The target is a DUF2577 domain-containing protein.

Target sequence: MLDIIKKASLSAVGSTNPVAVQYGTVTSVHPLEVNVDQRFSLTEDFLVVGESMTEYKLTISGEEYIIRKGLAIGDTVLLIRYQGGQTYLVLDRLVKHHDSAGRND

Starting minibinder: DSKAEREKLLKDLRTVNENIERRKKELAEFIELAPFAAASQAKSQERFKKSEIKNIAMLEEVREQILEELAKQ

Predicted structure:
Amino acid sequence: MLDIIKKASLSAVGSTNPVAVQYGTVTSVHPLEVNVDQRFSLTEDFLVVGESMTEYKLTISGEEYIIRKGLAIGDTVLLIRYQGGQTYLVLDRLVKHHDSAGRND
Amino acid sequence: DSKAEREKLLKDLRTVNENIERRKKELAEFIELAPFAAASQAKSQERFKKSEIKNIAMLEEVREQILEELAKQ
């Protein structure tokens, strides 16, 4: 995984913008589809998604605690395009948290 | 335009930094909770932790590339 990111970053040296962070919106989850800038859609064939984009729960004393939510329609995702390909790596989900309780207002 | 490019890089840097900090906080909270979870989840806990460490490292590499590009400006 790290080698893939280094290859994408290194191969972009000398281009117009070697660090090409892009953002997309999830429009479908089964199958996964992401719309980039409301201009084009990427289907599963063009996306690399790690296990980190799936739901994970712990069970503690019989109760379930959601540690990580899975991707949902409407989520914004952070994308990196591979050098020389049409494939995008989904690095993270951007969750615009609504008024964090920890802000001490 | 190099001014617009710099402003985009700064915005991307803020976004990546925020995601790194969020993921580190979530990993720390997971590590605190994990000992209390059902023993049957030990293998999936290790997989989750390794995956989060990798994702944080990937985000840190992206941050490094943004900083390198900013240094060229």

All structures and outcomes here come from computed predictions, not from measurements of binding.

## Q65N

Binder Gln65, in helix 2, rests against target Ser9. Would Q65N be a predicted upgrade?

No, more of a wash, so the starting design remains the running best. Asn65 hydrogen-bonds to target Ser9 and touches target Val19, suggesting that either amide suits this spot.

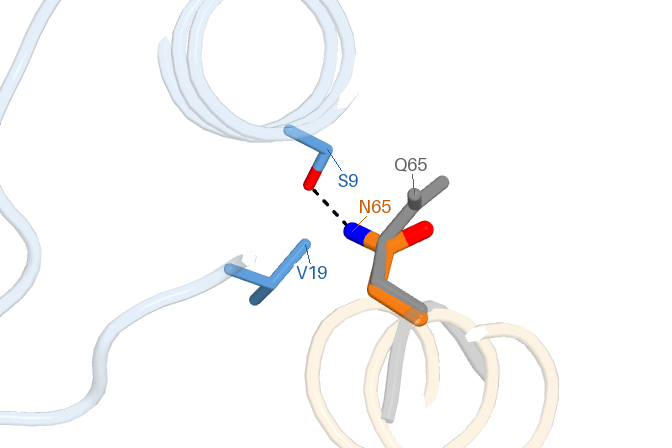
Q65N beside target Ser9 and Val19, with the old side chain gray, the new one orange and target residues blue. Throughout, dashed lines are the polar contacts of just the one model drawn; the discussion ignores those that don't recur across predictions.

## L33N+N55Y

Binder Leu33, in helix 1, touches target Ile60, while Asn55, in helix 2, hydrogen-bonds to target Ser52. Does L33N+N55Y leave predicted binding better or worse?

Worse, and the mutant cannot be placed reliably. A polar group beside a greasy surface or a bulky ring replacing an amide could be responsible.

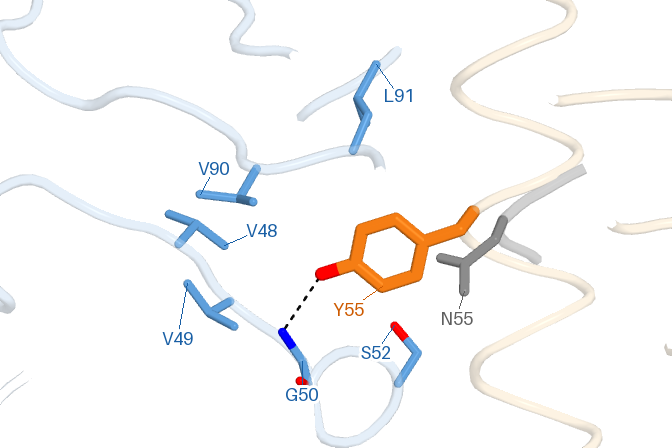
N55Y near target Ser52, Val90 and Leu91.

## A37M

Ala37, in the binder's loop, sits against target Leu58. Does A37M reduce predicted binding?

Yes, sharply, and no dependable binding mode emerges. Methionine may be too large for a loop lying so close to the target's strand.

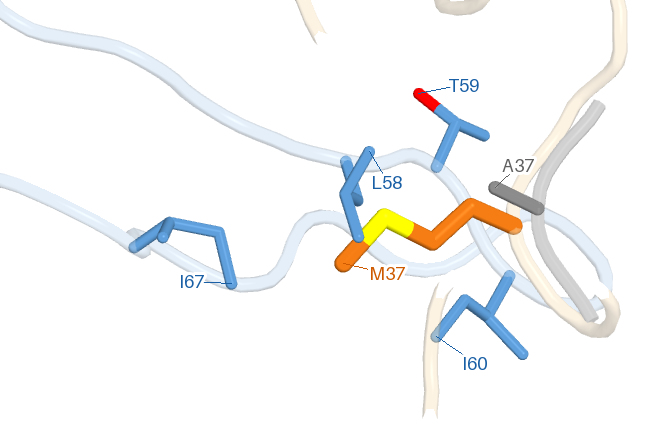
A37M laid onto the earlier design's pose, near target Leu58, Thr59 and Ile60.

## F48H

Binder Phe48, in helix 2, nestles against target Tyr56, Ile67 and Arg68. Suppose someone swapped in F48H: would modelled binding improve?

No, it stays about level. His48 keeps those neighbors and hydrogen-bonds to target Arg68, which loses its salt bridge with binder Glu52. A similar flat ring seems an adequate substitute.

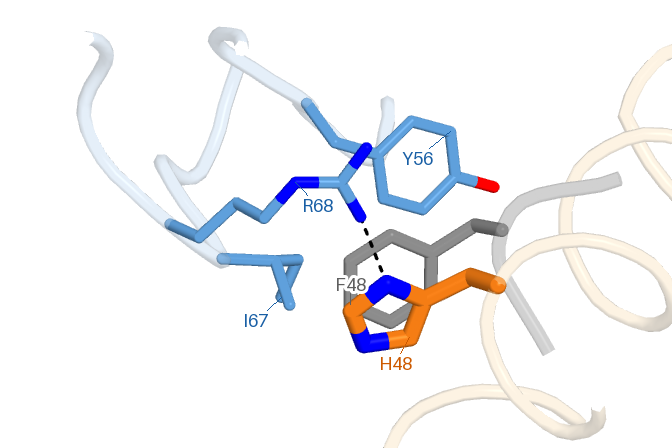
F48H among target Tyr56, Ile67 and Arg68.

## R23W

Binder Arg23, in helix 1, forms a salt bridge with target Asp92. Is R23W expected to bind better or worse than the running best?

Neither; it looks about equal. Trp23 hydrogen-bonds to target Asp92 and spreads across target Ser52, Met53 and Arg68, perhaps compensating for the lost charge pairing.

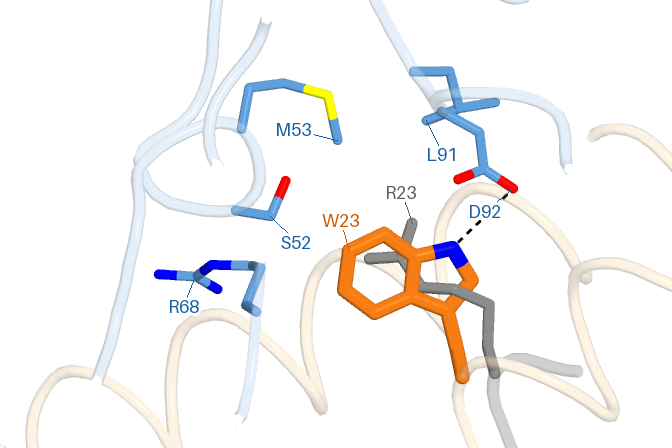
R23W with target Ser52, Met53, Arg68 and Asp92.

## M58F

Binder Met58, in helix 2, lies against target Met1, Leu2, Ile5 and Leu91. Does M58F weaken computed binding?

Yes, it does. Phe58 keeps target Leu91 but trades the others for Leu10 and Leu89. Binder Glu61 and Gln65 also lose touch with target Ile5 and Ser9, so the rigid ring may unsettle the target's first helix.

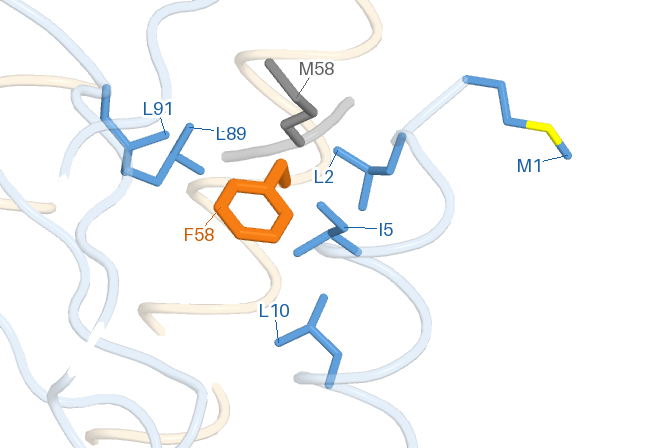
M58F among target Met1, Leu2, Ile5, Leu10, Leu89 and Leu91.

## Q41D

Gln41, in the binder's loop, hydrogen-bonds to the backbone of target Lys57 and Thr59 and touches Leu58. Would Q41D be a predicted step up?

No, a large step down, leaving the binder's placement uncertain. Aspartate is shorter and lacks glutamine's hydrogen-bond donor, so it probably cannot grip the strand in the same way.

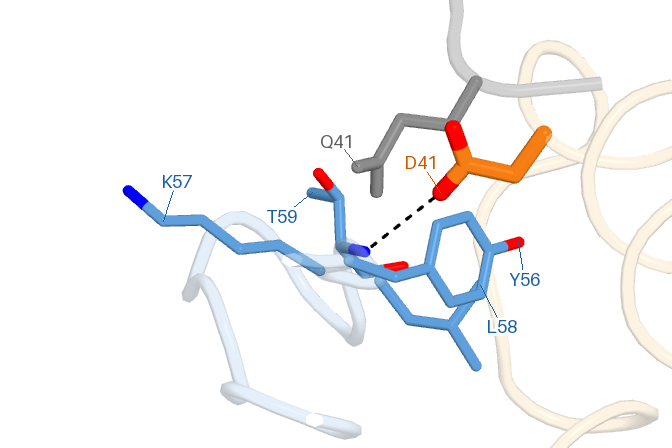
Q41D alongside target Lys57, Leu58 and Thr59.

## L33F

Binder Leu33 leans on target Ile60. Does L33F make the modelled binding better or worse?

Worse, with no trustworthy complex. Phenylalanine is hydrophobic too, so its size or shape is the likelier problem.

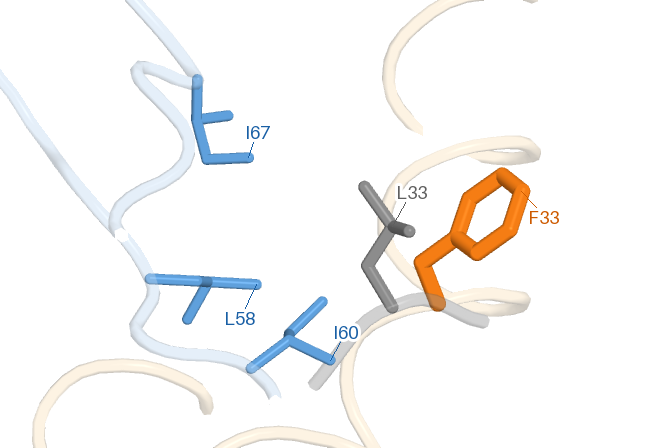
L33F near target Leu58, Ile60 and Ile67.

## S44Y+F48M

In helix 2, binder Ser44 hydrogen-bonds to target Tyr56, and Phe48 touches target Tyr56, Ile67 and Arg68. Does S44Y+F48M lower predicted binding?

Yes, by a wide margin, and the docking becomes unreliable. Tyr44 may crowd target Tyr56, or Met48 may poorly replace a flat ring; this pair cannot separate the two.

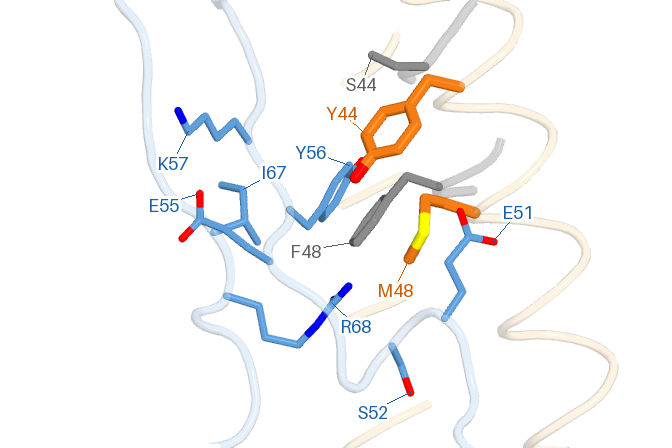
S44Y+F48M near target Tyr56, Ile67 and Arg68.

## R23L+F48D

Binder Arg23 pairs with target Asp92, while Phe48 covers target Tyr56, Ile67 and Arg68. Would swapping in R23L+F48D be an expected upgrade?

No, a severe downgrade, without a convincing bound arrangement. Leucine cannot hydrogen-bond as arginine and tryptophan do, and aspartate brings charge to a partly hydrophobic patch. Either could contribute.

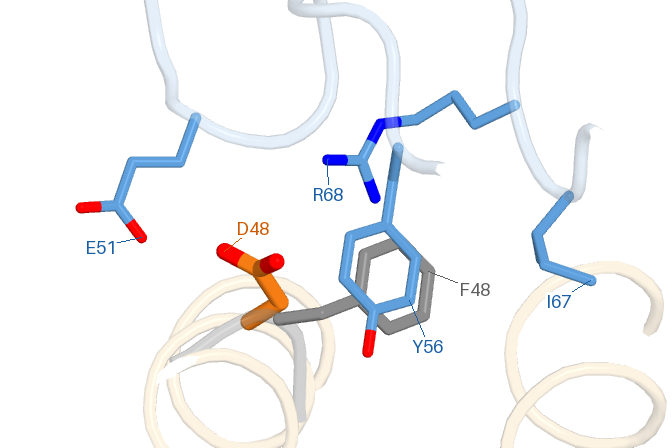
F48D near target Glu51, Tyr56, Ile67 and Arg68.

## N19L

Binder Asn19, in helix 1, touches and hydrogen-bonds to target Asp92. With N19L, is predicted binding better or worse?

Better, and this mutant becomes the running best. Leu19 gives up the hydrogen bond but stays against target Asp92 and reaches target Leu94. Hydrophobic contact probably outweighs the loss, especially as binder Arg22 and Arg23 still supply polar partners for that aspartate.

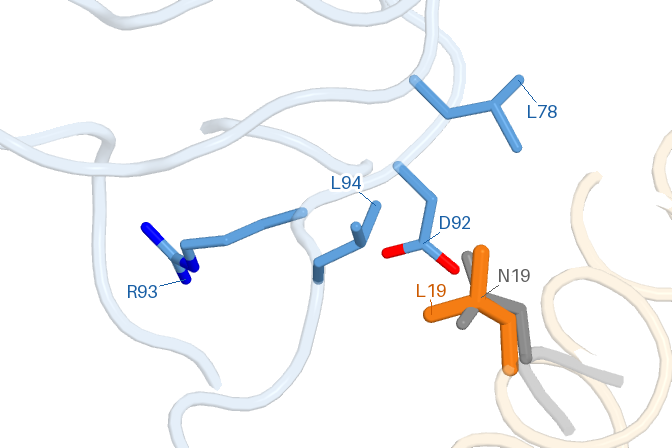
N19L beside target Asp92 and Leu94.

## L33A

In the new running best, binder Leu33 still meets target Ile60. Does L33A reduce modelled binding?

No, it holds, and the running best is unchanged. Ala33 only grazes target Leu58 and Ile60. This position apparently contributes little, although a larger residue can disturb it.

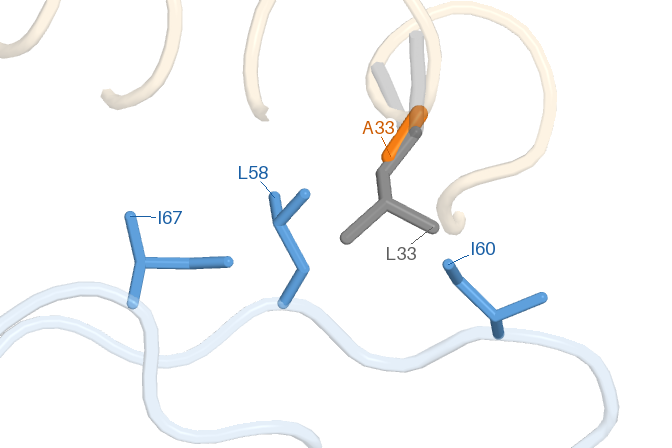
L33A near target Leu58, Ile60 and Ile67.

## R22M+F36M

In helix 1, binder Arg22 forms a salt bridge with target Asp92, hydrogen-bonds to the Arg93 backbone and touches Val95. Binder Phe36 just brushes target Thr59 and Ile60. Would R22M+F36M improve computed binding?

No, it falls steeply, and the complex is poorly defined. Losing arginine's polar bonds is a plausible cause, but neither substitution is tested alone.

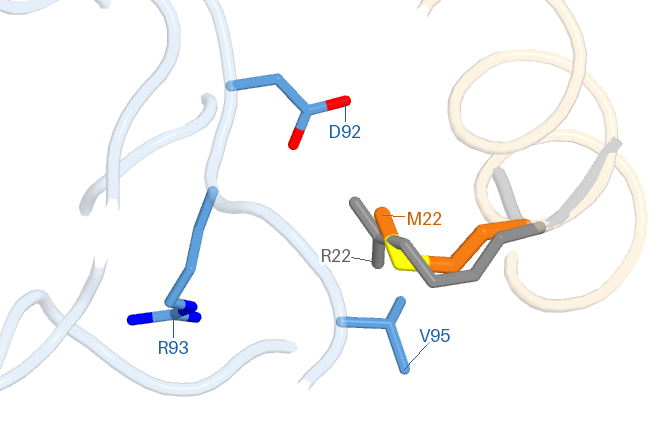
R22M laid onto the earlier design's pose, near target Asp92, Arg93 and Val95.

## L19N+Q41E

Binder Leu19 contacts target Asp92 and Leu94, and Gln41 holds the backbone of target Lys57 and Thr59. Does L19N+Q41E leave expected binding better or worse?

Much worse, with no reliable placement. Asn19 merely restores the starting residue, so suspicion falls on Glu41. Glutamate has glutamine's length but, like aspartate, carries a charge and lacks the donor, suggesting that the amide itself matters.

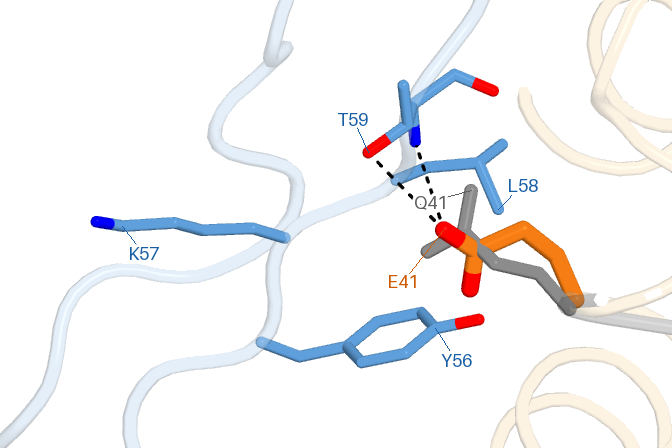
Q41E alongside target Lys57, Leu58 and Thr59.

## L19V+E61A

Binder Leu19 lies against target Asp92 and Leu94, while Glu61, in helix 2, currently has no consistent target partner. Does L19V+E61A cost predicted binding?

Yes, it does. Val19 touches only target Asp92, Ala61 finds no steady contact, and binder Met58 loses target Leu91. Valine may be too short to reach target Leu94, though E61A could share the responsibility.

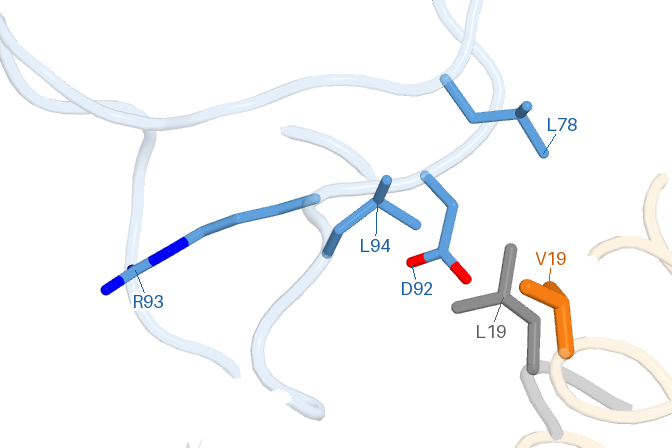
L19V near target Asp92 and Leu94.

## E69D

Binder Glu69, late in helix 2, rests on target Pro18. Suppose E69D goes in: is that a predicted upgrade?

No, it makes little difference. Asp69 keeps that contact and hydrogen-bonds to the backbone of target Val19, but a bond at the interface's edge may be worth little.

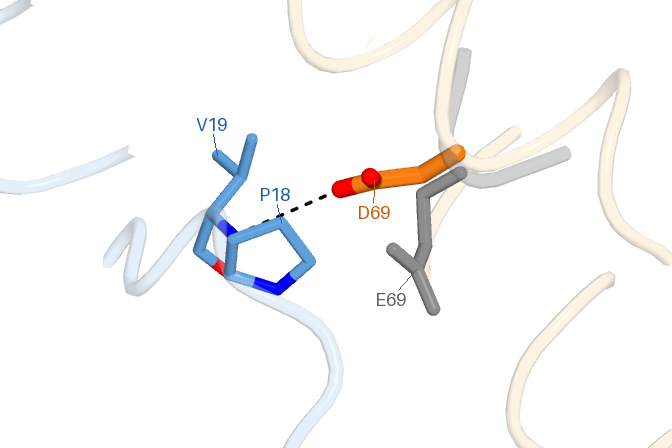
E69D beside target Pro18 and Val19.

## Q45W+E69Q

In helix 2, binder Gln45 touches target Leu58 and hydrogen-bonds through its backbone to target Tyr56, while Glu69 meets target Pro18. Is Q45W+E69Q modelled to bind better or worse than the running best?

Better, so both substitutions are carried forward. Trp45 and Gln69 keep the same partners. Elsewhere, binder Ser51 gains a hydrogen bond to target Arg68, and binder Asn55 to the backbone of target Leu91. Binder Leu33 moves from target Ile60 to Leu58, which binder Phe30 leaves. Tryptophan may cover target Leu58 more fully, but the contacts do not show which substitution helps.

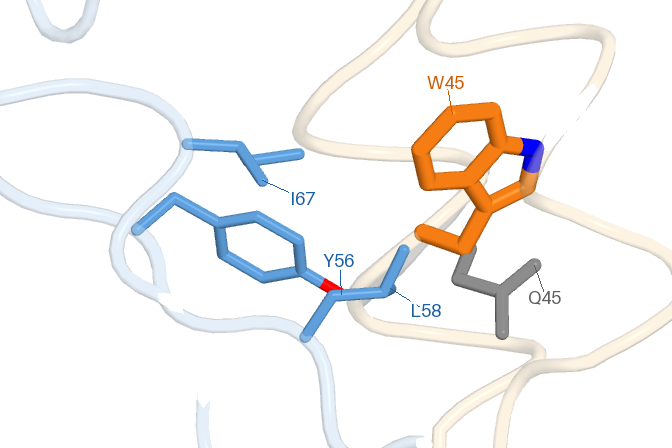
Q45W near target Tyr56, Leu58 and Ile67.

## F48Y

Binder Phe48 still sits against target Tyr56, Ile67 and Arg68. Does F48Y reduce expected binding?

Yes, it reduces it. Tyr48 keeps those neighbors, but binder Ser51 loses its hydrogen bond to target Arg68, and binder Arg47 and Ser51 pack less against target Glu51. Since histidine was tolerated earlier, the hydroxyl's extra length seems a likelier cause than polarity alone.

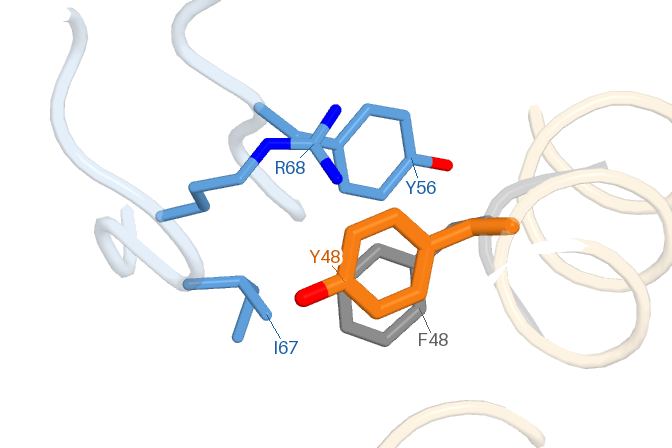
F48Y among target Tyr56, Ile67 and Arg68.

## What does this target want from a binder?

The best design carries N19L+Q45W+E69Q and is predicted to bind far better than the start, with a confidently modelled interface.

Final sequence: DSKAEREKLLKDLRTVNELIERRKKELAEFIELAPFAAASQAKSWERFKKSEIKNIAMLEEVREQILEQLAKQ

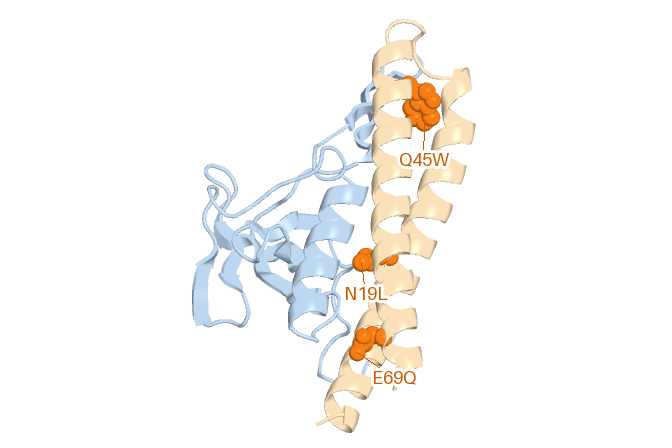
The final complex, with the target pale blue, the binder pale orange and side chains that differ from the start as orange spheres.

Along the target strand from Tyr56 to Thr59, the predictions favor a close fit: small Ala37, the amide of Gln41 against the backbone, and Phe48, or a compact ring like histidine, beside target Tyr56 and Ile67. Trp45 is favored together with Gln69. Ser44 seems worth keeping, though it was never changed alone.

Around target Asp92 and Leu94, they favor hydrophobic Leu19 accompanied by hydrogen-bond donors: Arg22, on evidence from a double mutant, and arginine or tryptophan at binder position 23. Against the target's first helix, flexible Met58 is preferred to phenylalanine.

Binder positions 65 and 69 tolerate shorter polar residues, and 33 tolerates alanine. The predictions disfavor acids at 41, extra bulk at 33 or 37, and tyrosine at 48.